The target is a bacterial thioredoxin domain-containing protein.

Target sequence: MMPVKLRYFPIYAVVLATVLVGASPATAQVMKTPMVNKHLYSSTADAHADIAAALKQARLENKRVILDFGGDWCGDCQVLDIYMHQSPNAELVEKHFVVVHIDIGRFDKNTDVARTYNIPLNKGVPALAVLDARGKLLYSQKTGEFEDMRNMSSKSVTDFLNRWKA

Starting antibody, heavy (H:) and light (L:) variable domains, each chain numbered sequentially: VH: EVQLEQSGAELMKPGASVKISCKATGYTFPHFFIEWIKQRPGHSLEWIGEIDADSGDTYYNEKVKGKVTFTADASSNTAYMQLSSLTSEDSAVYYCARGLGARSYWGQGTTLTVSS VL: DIELTQSPATLSVTPGDSVSLSCRASQSVDMELHWYQQKSHESPRLLIKYAKLRVSGIPSRFSGSGSGTDFTLSINSVETEDFGVYFCQQSRSFPLTFGGGTKLDIK

Predicted structure:
């Protein structure tokens, strides 16, 4: 059942796949960061309950809480999520943070929560706040620093995570 | 204050190549892409593509594949667009921008004239 | 590619008139529609983001509305400084695209 050509096939296939990655740098790439509209923000969740649960987890695991205000319709919110799931950001988030997604609807939901954490929703989304494990506000996005994520590098997220990690 | 300062106007012959610069100040240059936009006289704006100023990764509109090349130099906070094999169709004002959509800052534009 | 169709192509008005500019997308862009003003010999200036959020420093006579495929920029009581070309732009999907523009002219 294991012919010689099966042995050669796995070896050649692995090597050839590696060569495809080495395509000429002069080749223009039309590929884009995938714009997958995932379900990131629950329209039915109780934001206060989610924050309370995140603070409890953060305390137990010695982490901080990131509040992420946005909506599934928001392409920049989707890109922030993509960046947070890429190395090295994914490892930084997993080690140091609990992320809570707070749905803002069409700028008309959870406005009381945004106000509590000093987030001006009219300055755009995604909008971030950082809490310590006791719920103390350490950072709030005042000027739309991340509203333009699809035109920002993954490094902008890396530098943010490193600045605010526990 | 975010500012993008582009190189001056260019008068070129068909078949030549040209490199337009975009010097950025007022923000952390590697954190943002630089967008490039073309506007022919009397026409709308056309997105040419973008460069990730951190990684150097480039994304081009399919319509300009093979015409343009983007580079960035983090040490000088400057992005570049090179256009090759110039034709009269390349005559336009070219803008660089930091961001398009929800938050954008534009350079002053660089006029390129390609004539025989 | 998402095509944005602006209408009318030209709008001739007297200062003090109120106007509405239309932008229609070939497919839904939800809230990801932005409005720019371009005056002669200048780079574009962002007026409205996410269909309805006025950028800081933009006069309150400018407002935006709509979602999905149909969008409107309104200018209440046009001033002489408002004459120029207005573009809509979508940021929902790549390639990013602009509308053909609406020229606002003095009558």
């Amino acid at each position: 059942m294991m012919p010689v050509k099966l042995r050669y096939f796995p070896i050649y296939a692995v090597v050839l796949a590696t060569v495809l990655v080495g395509a000429s740098p002069a080749t223009a790439q039309v590929m884009k960061t995938p714009m997958v509209n995932k379900h990131l923000y629950s329209s039915t969740a109780d934001a206060h309950a989610d924050i309370a649960a995140a603070l409890k987890q953060a305390r137990l695991e010695n982490k901080r809480v990131i509040l992420d205000f946005g909506g599934d319709w928001c392409g920049d919110c989707q890109v922030l999520d993509i960046y947070m799931h890429q190395s090295p950001n994914a490892e930084l988030v997993e080690k140091h943070f609990v992320v809570v997604h707070i749905d803002i609807g069409r700028f008309d939901k959870n406005t009381d929560v945004a106000r509590t954490y000093n987030i001006p929703l009219n300055k755009g989304v995604p909008a971030l706040a950082v809490l310590d494990a006791r719920g103390k506000l350490l950072y709030s996005q005042k000027t739309g620093e991340f509203e333009d994520m699809r035109n920002m590098s993954s490094k902008s997220v890396t530098d943010f995570l490193n600045r605010w990690k526990a | 204050e975010v500012q993008l300062e582009q190189s001056g106007a260019e008068l070129m012959k068909p078949g030549a190549s040209v490199k337009i610069s975009c010097k950025a100040t007022g923000y952390t240059f590697p954190h943002f892409f630089i967008e490039w936009i073309k506007q022919r006289p009397g026409h709308s704006l056309e997105w040419i593509g973008e460069i990730d100023a951190d990684s150097g990764d480039t994304y081009y509109n399919e319509k300009v594949k093979g015409k343009v090349t983007f580079t960035a130099d983090a040490s000088s906070n400057t992005a570049y667009m090179q256009l090759s094999s110039l034709t009269s169709e390349d005559s336009a004002v070219y803008y660089c921008a930091r961001g398009l959509g929800a938050r954008s800052y534009w350079g002053q534009g660089t006029t390129l004239t390609v004539s025989s | 590619d998402i095509e944005l169709t602006q209408s009318p192509a030209t709008l001739s008005v007297t200062p003090g008139d109120s106007v509405s500019l239309s932008c229609r997308a070939s497919q839904s862009v939800d809230m990801e529609l932005h409005w720019y003003q371009q005056k002669s010999h200048e780079s574009p200036r962002l007026l409205i983001k996410y269909a309805k959020l006025r950028v800081s420093g933009i006069p309150s006579r400018f407002s935006g509305s709509g979602s999905g495929t149909d969008f409107t920029l309104s200018i209440n009581s046009v001033e002489t400084e408002d004459f120029g070309v207005y573009f809509c732009q979508q940021s929902r999907s790549f390639p990013l695209t602009f509308g053909g523009g609406t020229k606002l002219d003095i009558k």

The structures and the binding outcomes described here were all computed, none measured; sensible as they may look, they remain predictions.

## Candidate 1: H:R103M

The first candidate carried the replacement H:R103M in CDR-H3, and it was predicted to bind far worse than the starting design. H:Arg103 had used its side chain to hydrogen-bond the backbone of target Thr143 and Gly144, and had also packed against target Glu147. With H:Met103 the model could not settle on a reliable pose, so the new contacts are unknown. A likely reason is that methionine has neither the charge nor the hydrogen-bonding groups of arginine. The starting design stayed the best design so far.

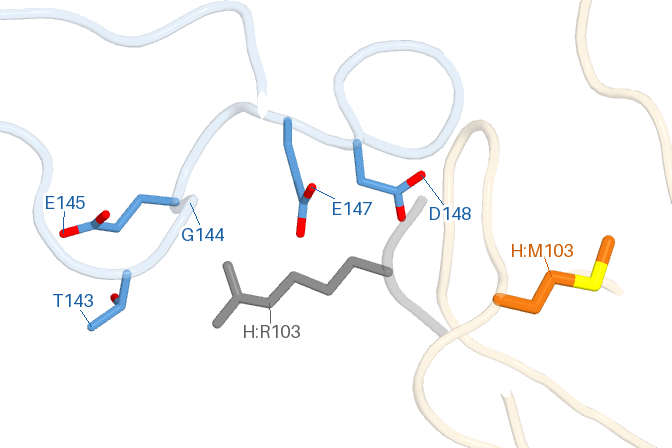
H:R103M near target Thr143, Gly144, Glu145, Glu147 and Asp148, with the old side chain in gray, the new one in orange and target residues in blue. These views use one predicted model apiece and draw its polar contacts as dashes; the text goes by what most predictions agree on, which may be fewer bonds.

## Candidate 2: H:P30T

Next came H:P30T, in CDR-H1, and the calculation saw practically no difference in binding. H:Pro30 made a backbone hydrogen bond to target Ser153 and lay against target Lys155; H:Thr30 did both as well. H:Tyr60 picked up a contact with target Gln29, with no visible benefit. The unchanged local contacts probably account for the level result. The replacement was not kept.

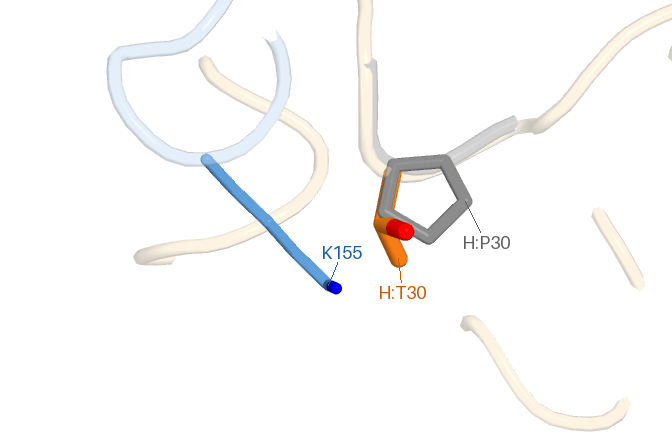
H:P30T beside target Lys155.

## Candidate 3: H:L100Y

H:L100Y, in CDR-H3, came out behind the starting design in the prediction. That was surprising on contacts alone. H:Leu100 only grazed target Asp148 and Asn151, whereas H:Tyr100 packed on target Arg150 and Asn151, and its side chain hydrogen-bonded the backbone of Arg150. L:Ser91 gained a hydrogen bond to Arg150 too. The contacts do not explain the loss, which is a reminder that more contacts need not mean better predicted binding. The starting design still stood.

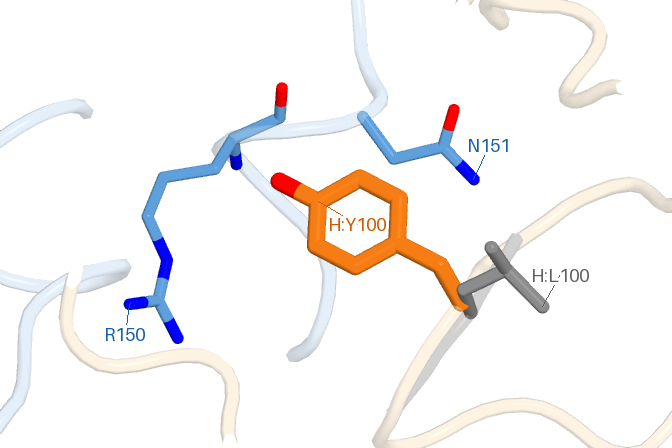
H:L100Y near target Arg150 and Asn151.

## Candidate 4: L:K52F

With L:K52F, in CDR-L2, predicted affinity rose. L:Lys52 had hydrogen-bonded the backbone of target Arg106 through its side chain and packed on target Phe107. L:Phe52 gave up that hydrogen bond and kept the packing, while L:Ser91 gained a hydrogen bond to target Arg150. One plausible reason is that an aromatic side chain suits the neighboring aromatic Phe107 better than a charged lysine does. This candidate became the best design so far, and L:Phe52 was carried forward.

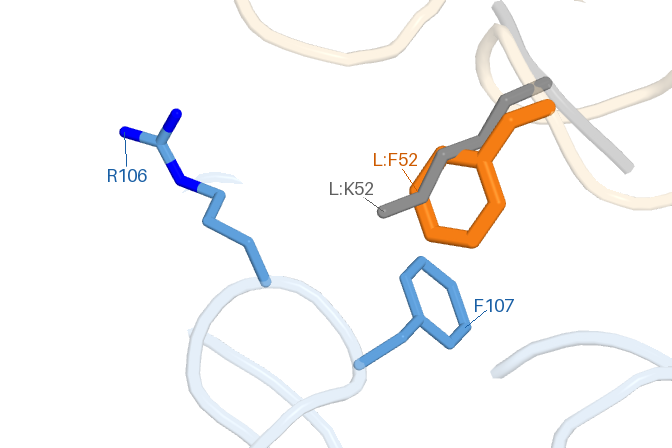
L:K52F near target Arg106 and Phe107.

## Candidate 5: H:H31N

H:H31N, in CDR-H1, was predicted to impair binding severely. H:His31 had packed on target Lys155, Ser156 and Asp159 and hydrogen-bonded Asp159. H:Asn31 kept only the backbone-to-backbone hydrogen bond with target Ser153. Elsewhere, H:Arg103 lost a salt bridge with target Glu147. The smaller asparagine probably could not replace histidine's contacts. The best design so far kept H:His31.

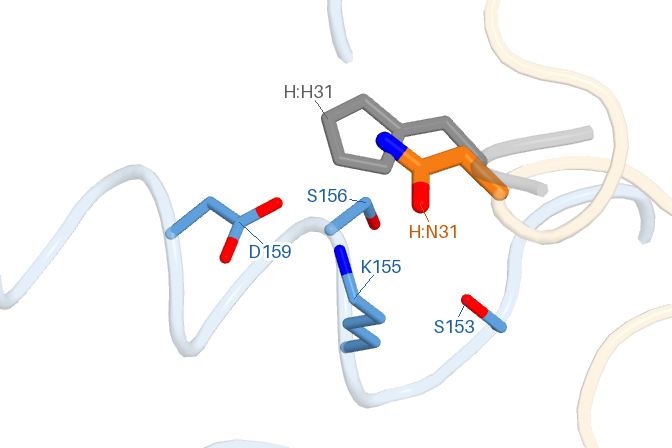
H:H31N near target Ser153, Lys155, Ser156 and Asp159.

## Candidate 6: H:A102R with L:E32D

This candidate paired H:A102R, in CDR-H3, with L:E32D, in CDR-L1, and the pair was favored by the calculation. H:Ala102 had merely packed on target Glu147; H:Arg102 kept that contact and added salt bridges with target Asp76 and Asp148. L:Glu32 had bridged to target Arg150 and hydrogen-bonded the backbone of target Gly75, though it sat near the like-charged Asp76. L:Asp32 held no steady contact in this model.

There were other costs: H:Arg103 lost its salt bridge with Glu147, and L:Asp30 and L:Met31 left target Trp73. A positive charge facing two acidic residues may explain the gain, but the replacements were not tested apart. Both were carried forward in the new best design so far.

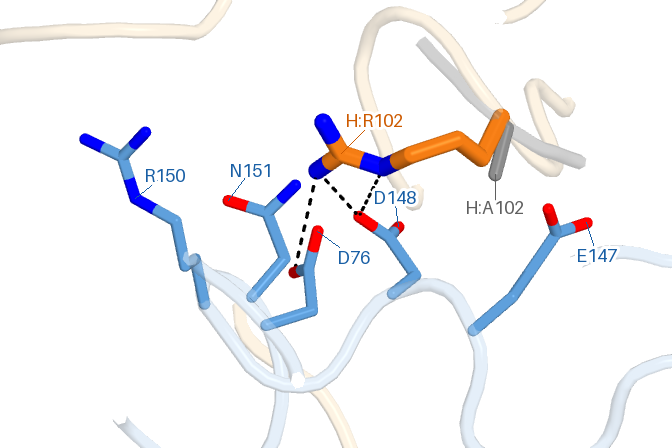
H:A102R near target Asp76, Glu147, Asp148, Arg150 and Asn151.

## Candidate 7: H:S55N

H:S55N, in CDR-H2, left predicted binding about where it was. Neither H:Ser55 nor H:Asn55 made a steady contact with the target, and nothing else at the interface changed notably. Exchanging one small polar residue for another away from the target probably had little to act on. The best design so far was unchanged.

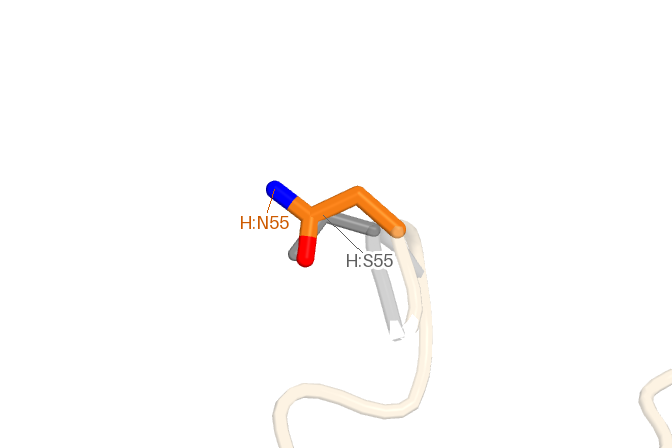
H:S55N, with no target residue close enough to be drawn.

## Candidate 8: H:F32L

H:F32L, in CDR-H1, was strongly disfavored by the calculation. H:Phe32 had packed on target Met152. H:Leu32 still did, and touched target Asp148 as well, but its neighbors suffered: H:Pro30 lost its contacts with target Ser153 and Lys155, and H:His31 lost one of its backbone hydrogen bonds to Ser153. New packing by L:Met31 on target Trp73 and L:Phe94 on target Arg150 did not make up for this. Perhaps the smaller, non-aromatic leucine supports this loop less well. H:Phe32 stayed.

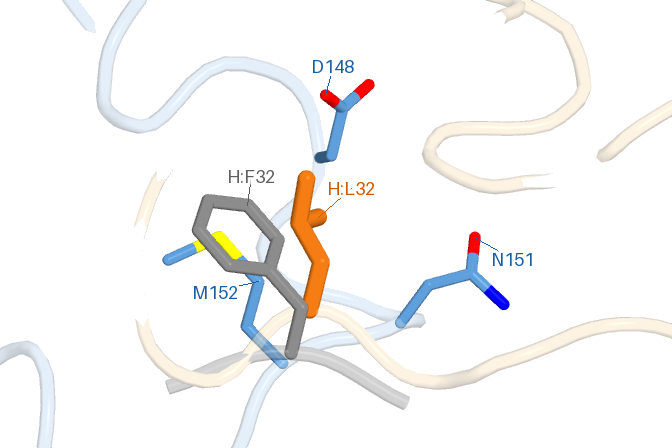
H:F32L near target Asp148, Asn151 and Met152.

## Candidate 9: L:S91K

L:S91K, in CDR-L3, came out ahead in the prediction. L:Ser91 had offered a backbone hydrogen bond to target Arg150. L:Lys91 retained it and added a salt bridge with target Asp148 and a hydrogen bond to target Asn151. The changes elsewhere were mixed: H:Arg103 gained contacts with target Thr143 and Glu147 but lost its bond to the backbone of Gly144, and L:Lys49 no longer packed on Glu147. Lysine's positive charge near Asp148 is the likeliest reason for the gain. L:Lys91 joined the best design so far.

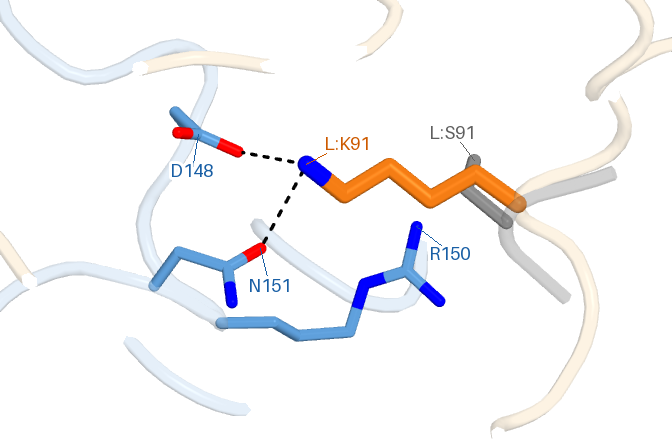
L:S91K near target Asp148, Arg150 and Asn151.

## Candidate 10: H:E50N with L:K91Y

Here H:E50N, in CDR-H2, was combined with L:K91Y, in CDR-L3, and predicted affinity fell. H:Glu50 had formed a salt bridge with target Lys32 and a hydrogen bond to target Asn151; H:Asn50 made no steady contact. L:Tyr91 kept the backbone hydrogen bond to target Arg150 and packed on that residue, but lost the links to Asp148 and Asn151. The whole pose shifted as well. Losing two charged pairings probably hurt, though the shares cannot be separated. Neither replacement was kept.

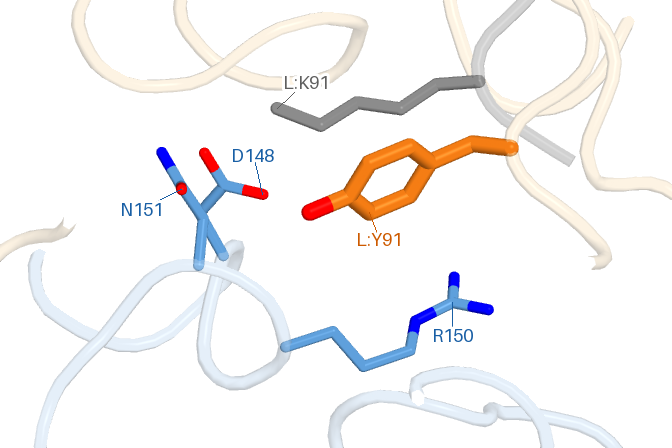
L:K91Y near target Asp148, Arg150 and Asn151.

## Candidate 11: H:F33L with H:E35D

H:F33L and H:E35D, both in CDR-H1, were together predicted to bind far worse. H:Leu33 kept the same kinds of contact as H:Phe33: a backbone-to-backbone hydrogen bond with target Asn151, and packing on Asn151 and Met152. H:Glu35 had sat near the like-charged target Asp148, while H:Asp35 only brushed Asn151. These contacts do not account for so large a drop, nor do they show which replacement caused it. The best design so far remained in place.

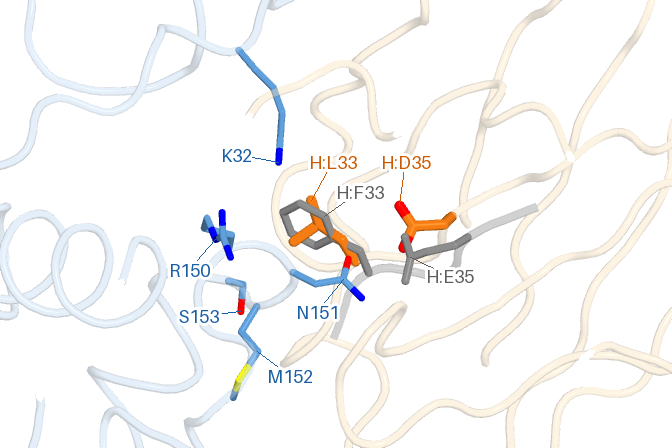
H:F33L and H:E35D near target Lys32, Arg150, Asn151, Met152 and Ser153.

## Candidate 12: H:F33N with H:R102Y

The pairing of H:F33N, in CDR-H1, with H:R102Y, in CDR-H3, was predicted to impair binding badly. H:Asn33 gained a hydrogen bond to target Lys32 but lost the packing on Met152. H:Tyr102 replaced arginine's salt bridge to target Asp76 with hydrogen bonds to Asp76 and Arg150. H:Glu50 and L:Lys91 both lost hydrogen bonds to Asn151. Less greasy surface at 33 and less charge at 102 could each have contributed; the test cannot divide the blame. Both were dropped.

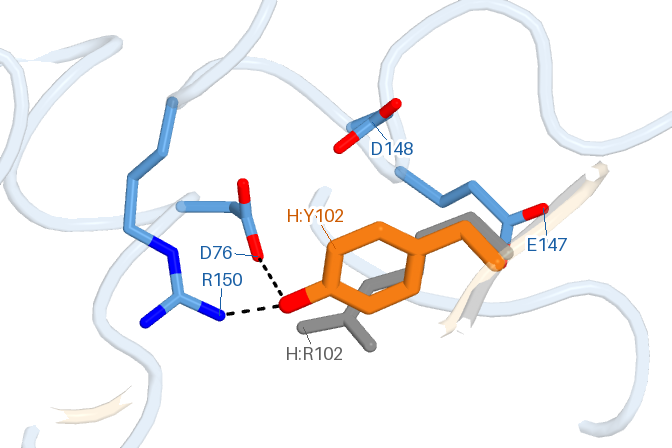
H:R102Y near target Asp76, Glu147, Asp148 and Arg150.

## Candidate 13: H:F33Y with L:K91E

H:F33Y, in CDR-H1, and L:K91E, in CDR-L3, came out far behind as a pair. H:Tyr33 preserved the contacts of H:Phe33 and added packing on target Lys32. L:Glu91 formed a salt bridge with target Arg150, but gave up the one with Asp148 and the hydrogen bond to Asn151. H:Arg103 also lost contacts with Thr143 and Glu147. Putting a negative charge near Asp148 may have been costly, but the effect of H:Tyr33 was not isolated. The best design so far did not change.

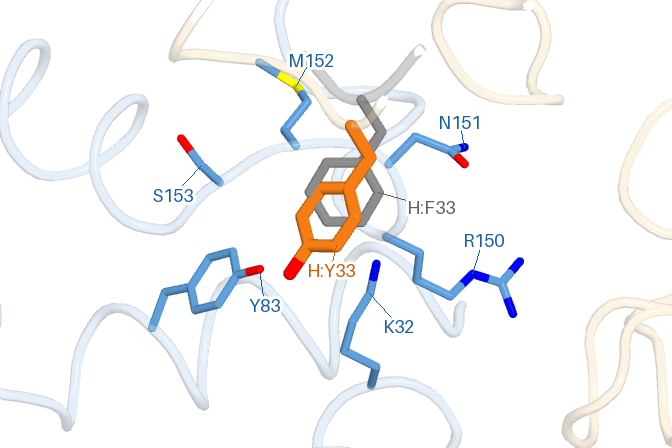
H:F33Y near target Lys32, Tyr83, Arg150, Asn151, Met152 and Ser153.

## Candidate 14: H:G99R

H:G99R, in CDR-H3, was predicted to bind worse. H:Gly99 had scarcely met target Asp148. H:Arg99 formed a salt bridge with target Glu147 and packed on Asp148 and Asn151, but the pose shifted and H:Arg102 lost its contacts with Asp76 and Glu147. The bulky newcomer probably disturbed an arginine that was already well placed. H:Gly99 was retained.

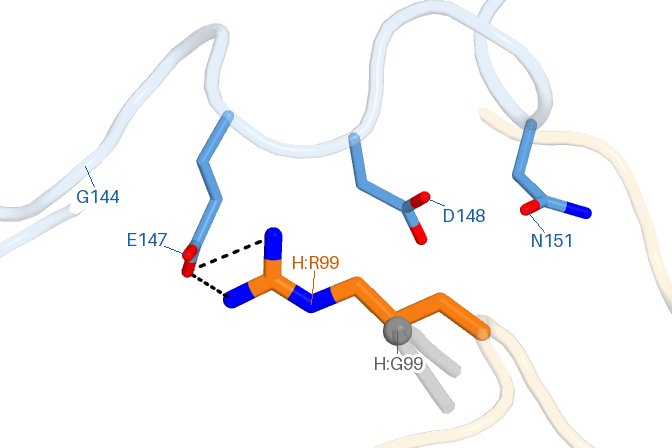
H:G99R near target Gly144, Glu147, Asp148 and Asn151.

## Candidate 15: H:H31K

H:H31K returned to CDR-H1, and the calculation disfavored it. H:Lys31 kept the backbone-to-backbone hydrogen bond with target Ser153 and the packing on Ser156, but lost contact with Lys155 and Asp159. H:Pro30 also came away from Lys155. As with asparagine here, the missing contacts with Lys155 and Asp159 are the likely reason. H:His31 stayed in the best design so far.

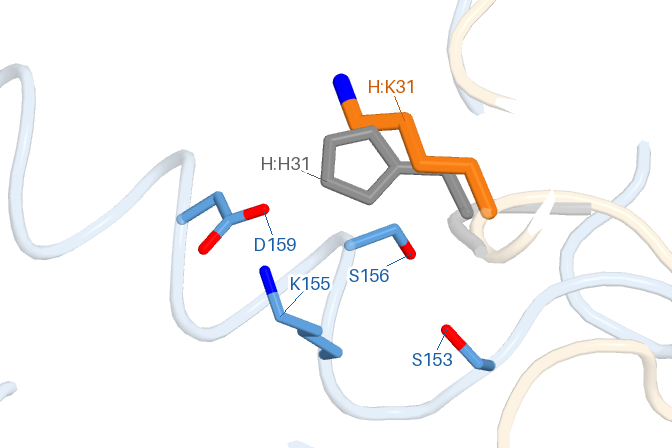
H:H31K near target Ser153, Lys155, Ser156 and Asp159.

## Candidate 16: L:K49H with L:R92E

This candidate joined L:K49H, in the light-chain framework, to L:R92E, in CDR-L3, and its predicted affinity was lower. L:Lys49 had bridged to target Glu147 and hydrogen-bonded the backbone of target Lys123; L:His49 hardly reached either. L:Glu92 gained a salt bridge with target Lys5, where L:Arg92 had made only faint contacts. The loss of lysine's charge beside Glu147 may have outweighed that gain, but the two replacements were tested only together. Neither was adopted.

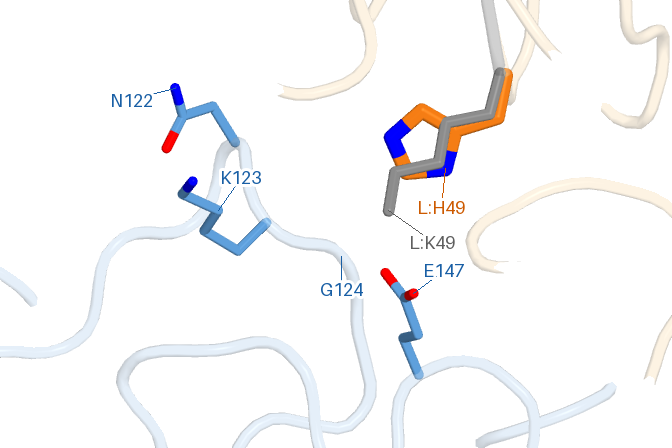
L:K49H near target Asn122, Lys123, Gly124 and Glu147.

## The final design and what this target wants

The overall best was the design from candidate 9, carrying H:A102R, L:E32D, L:K52F and L:S91K. It was predicted to bind far better than the start.

Final design, heavy and light variable domains: VH: EVQLEQSGAELMKPGASVKISCKATGYTFPHFFIEWIKQRPGHSLEWIGEIDADSGDTYYNEKVKGKVTFTADASSNTAYMQLSSLTSEDSAVYYCARGLGRRSYWGQGTTLTVSS VL: DIELTQSPATLSVTPGDSVSLSCRASQSVDMDLHWYQQKSHESPRLLIKYAFLRVSGIPSRFSGSGSGTDFTLSINSVETEDFGVYFCQQKRSFPLTFGGGTKLDIK

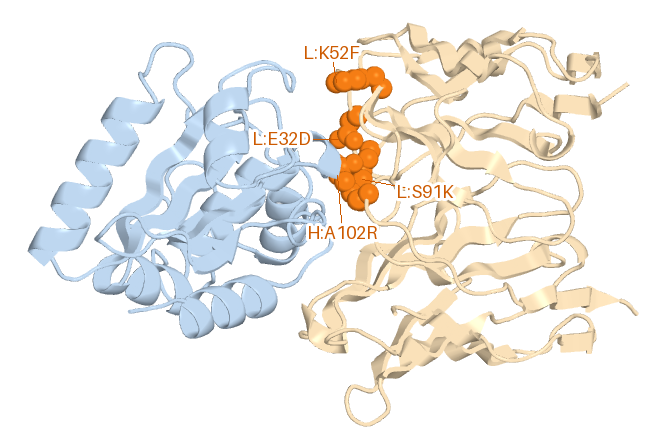
The whole final complex, with the target in pale blue, the binder in pale orange and the side chains that differ from the start as orange spheres.

The predictions favor positive side chains facing the target's acidic patch of Asp76, Glu147 and Asp148. Arginine at H:103 has the clearest support there, along with lysine in place of serine at L:91. Arginine at H:102 looks helpful, and lysine at L:49 looks worth keeping, but both were tested only alongside other replacements.

In CDR-H1, the predictions favor histidine at H:31, which reaches Lys155 and Asp159, and phenylalanine at H:32, against Met152. Phenylalanine at H:33 also seems best left alone: leucine, asparagine and tyrosine all fell far behind, though each came with a partner. At L:52, an aromatic ring beside Phe107 was preferred to lysine.

Positions H:30 and H:55 tolerated the single replacements tried, so they offer freedom but little evident gain. The predictions advise against adding bulk at H:99 or H:100, even where it brings new contacts, and against trading away the positive charge at L:91. They also suggest caution at H:50, where glutamate pairs with Lys32, although its replacement was never tested alone.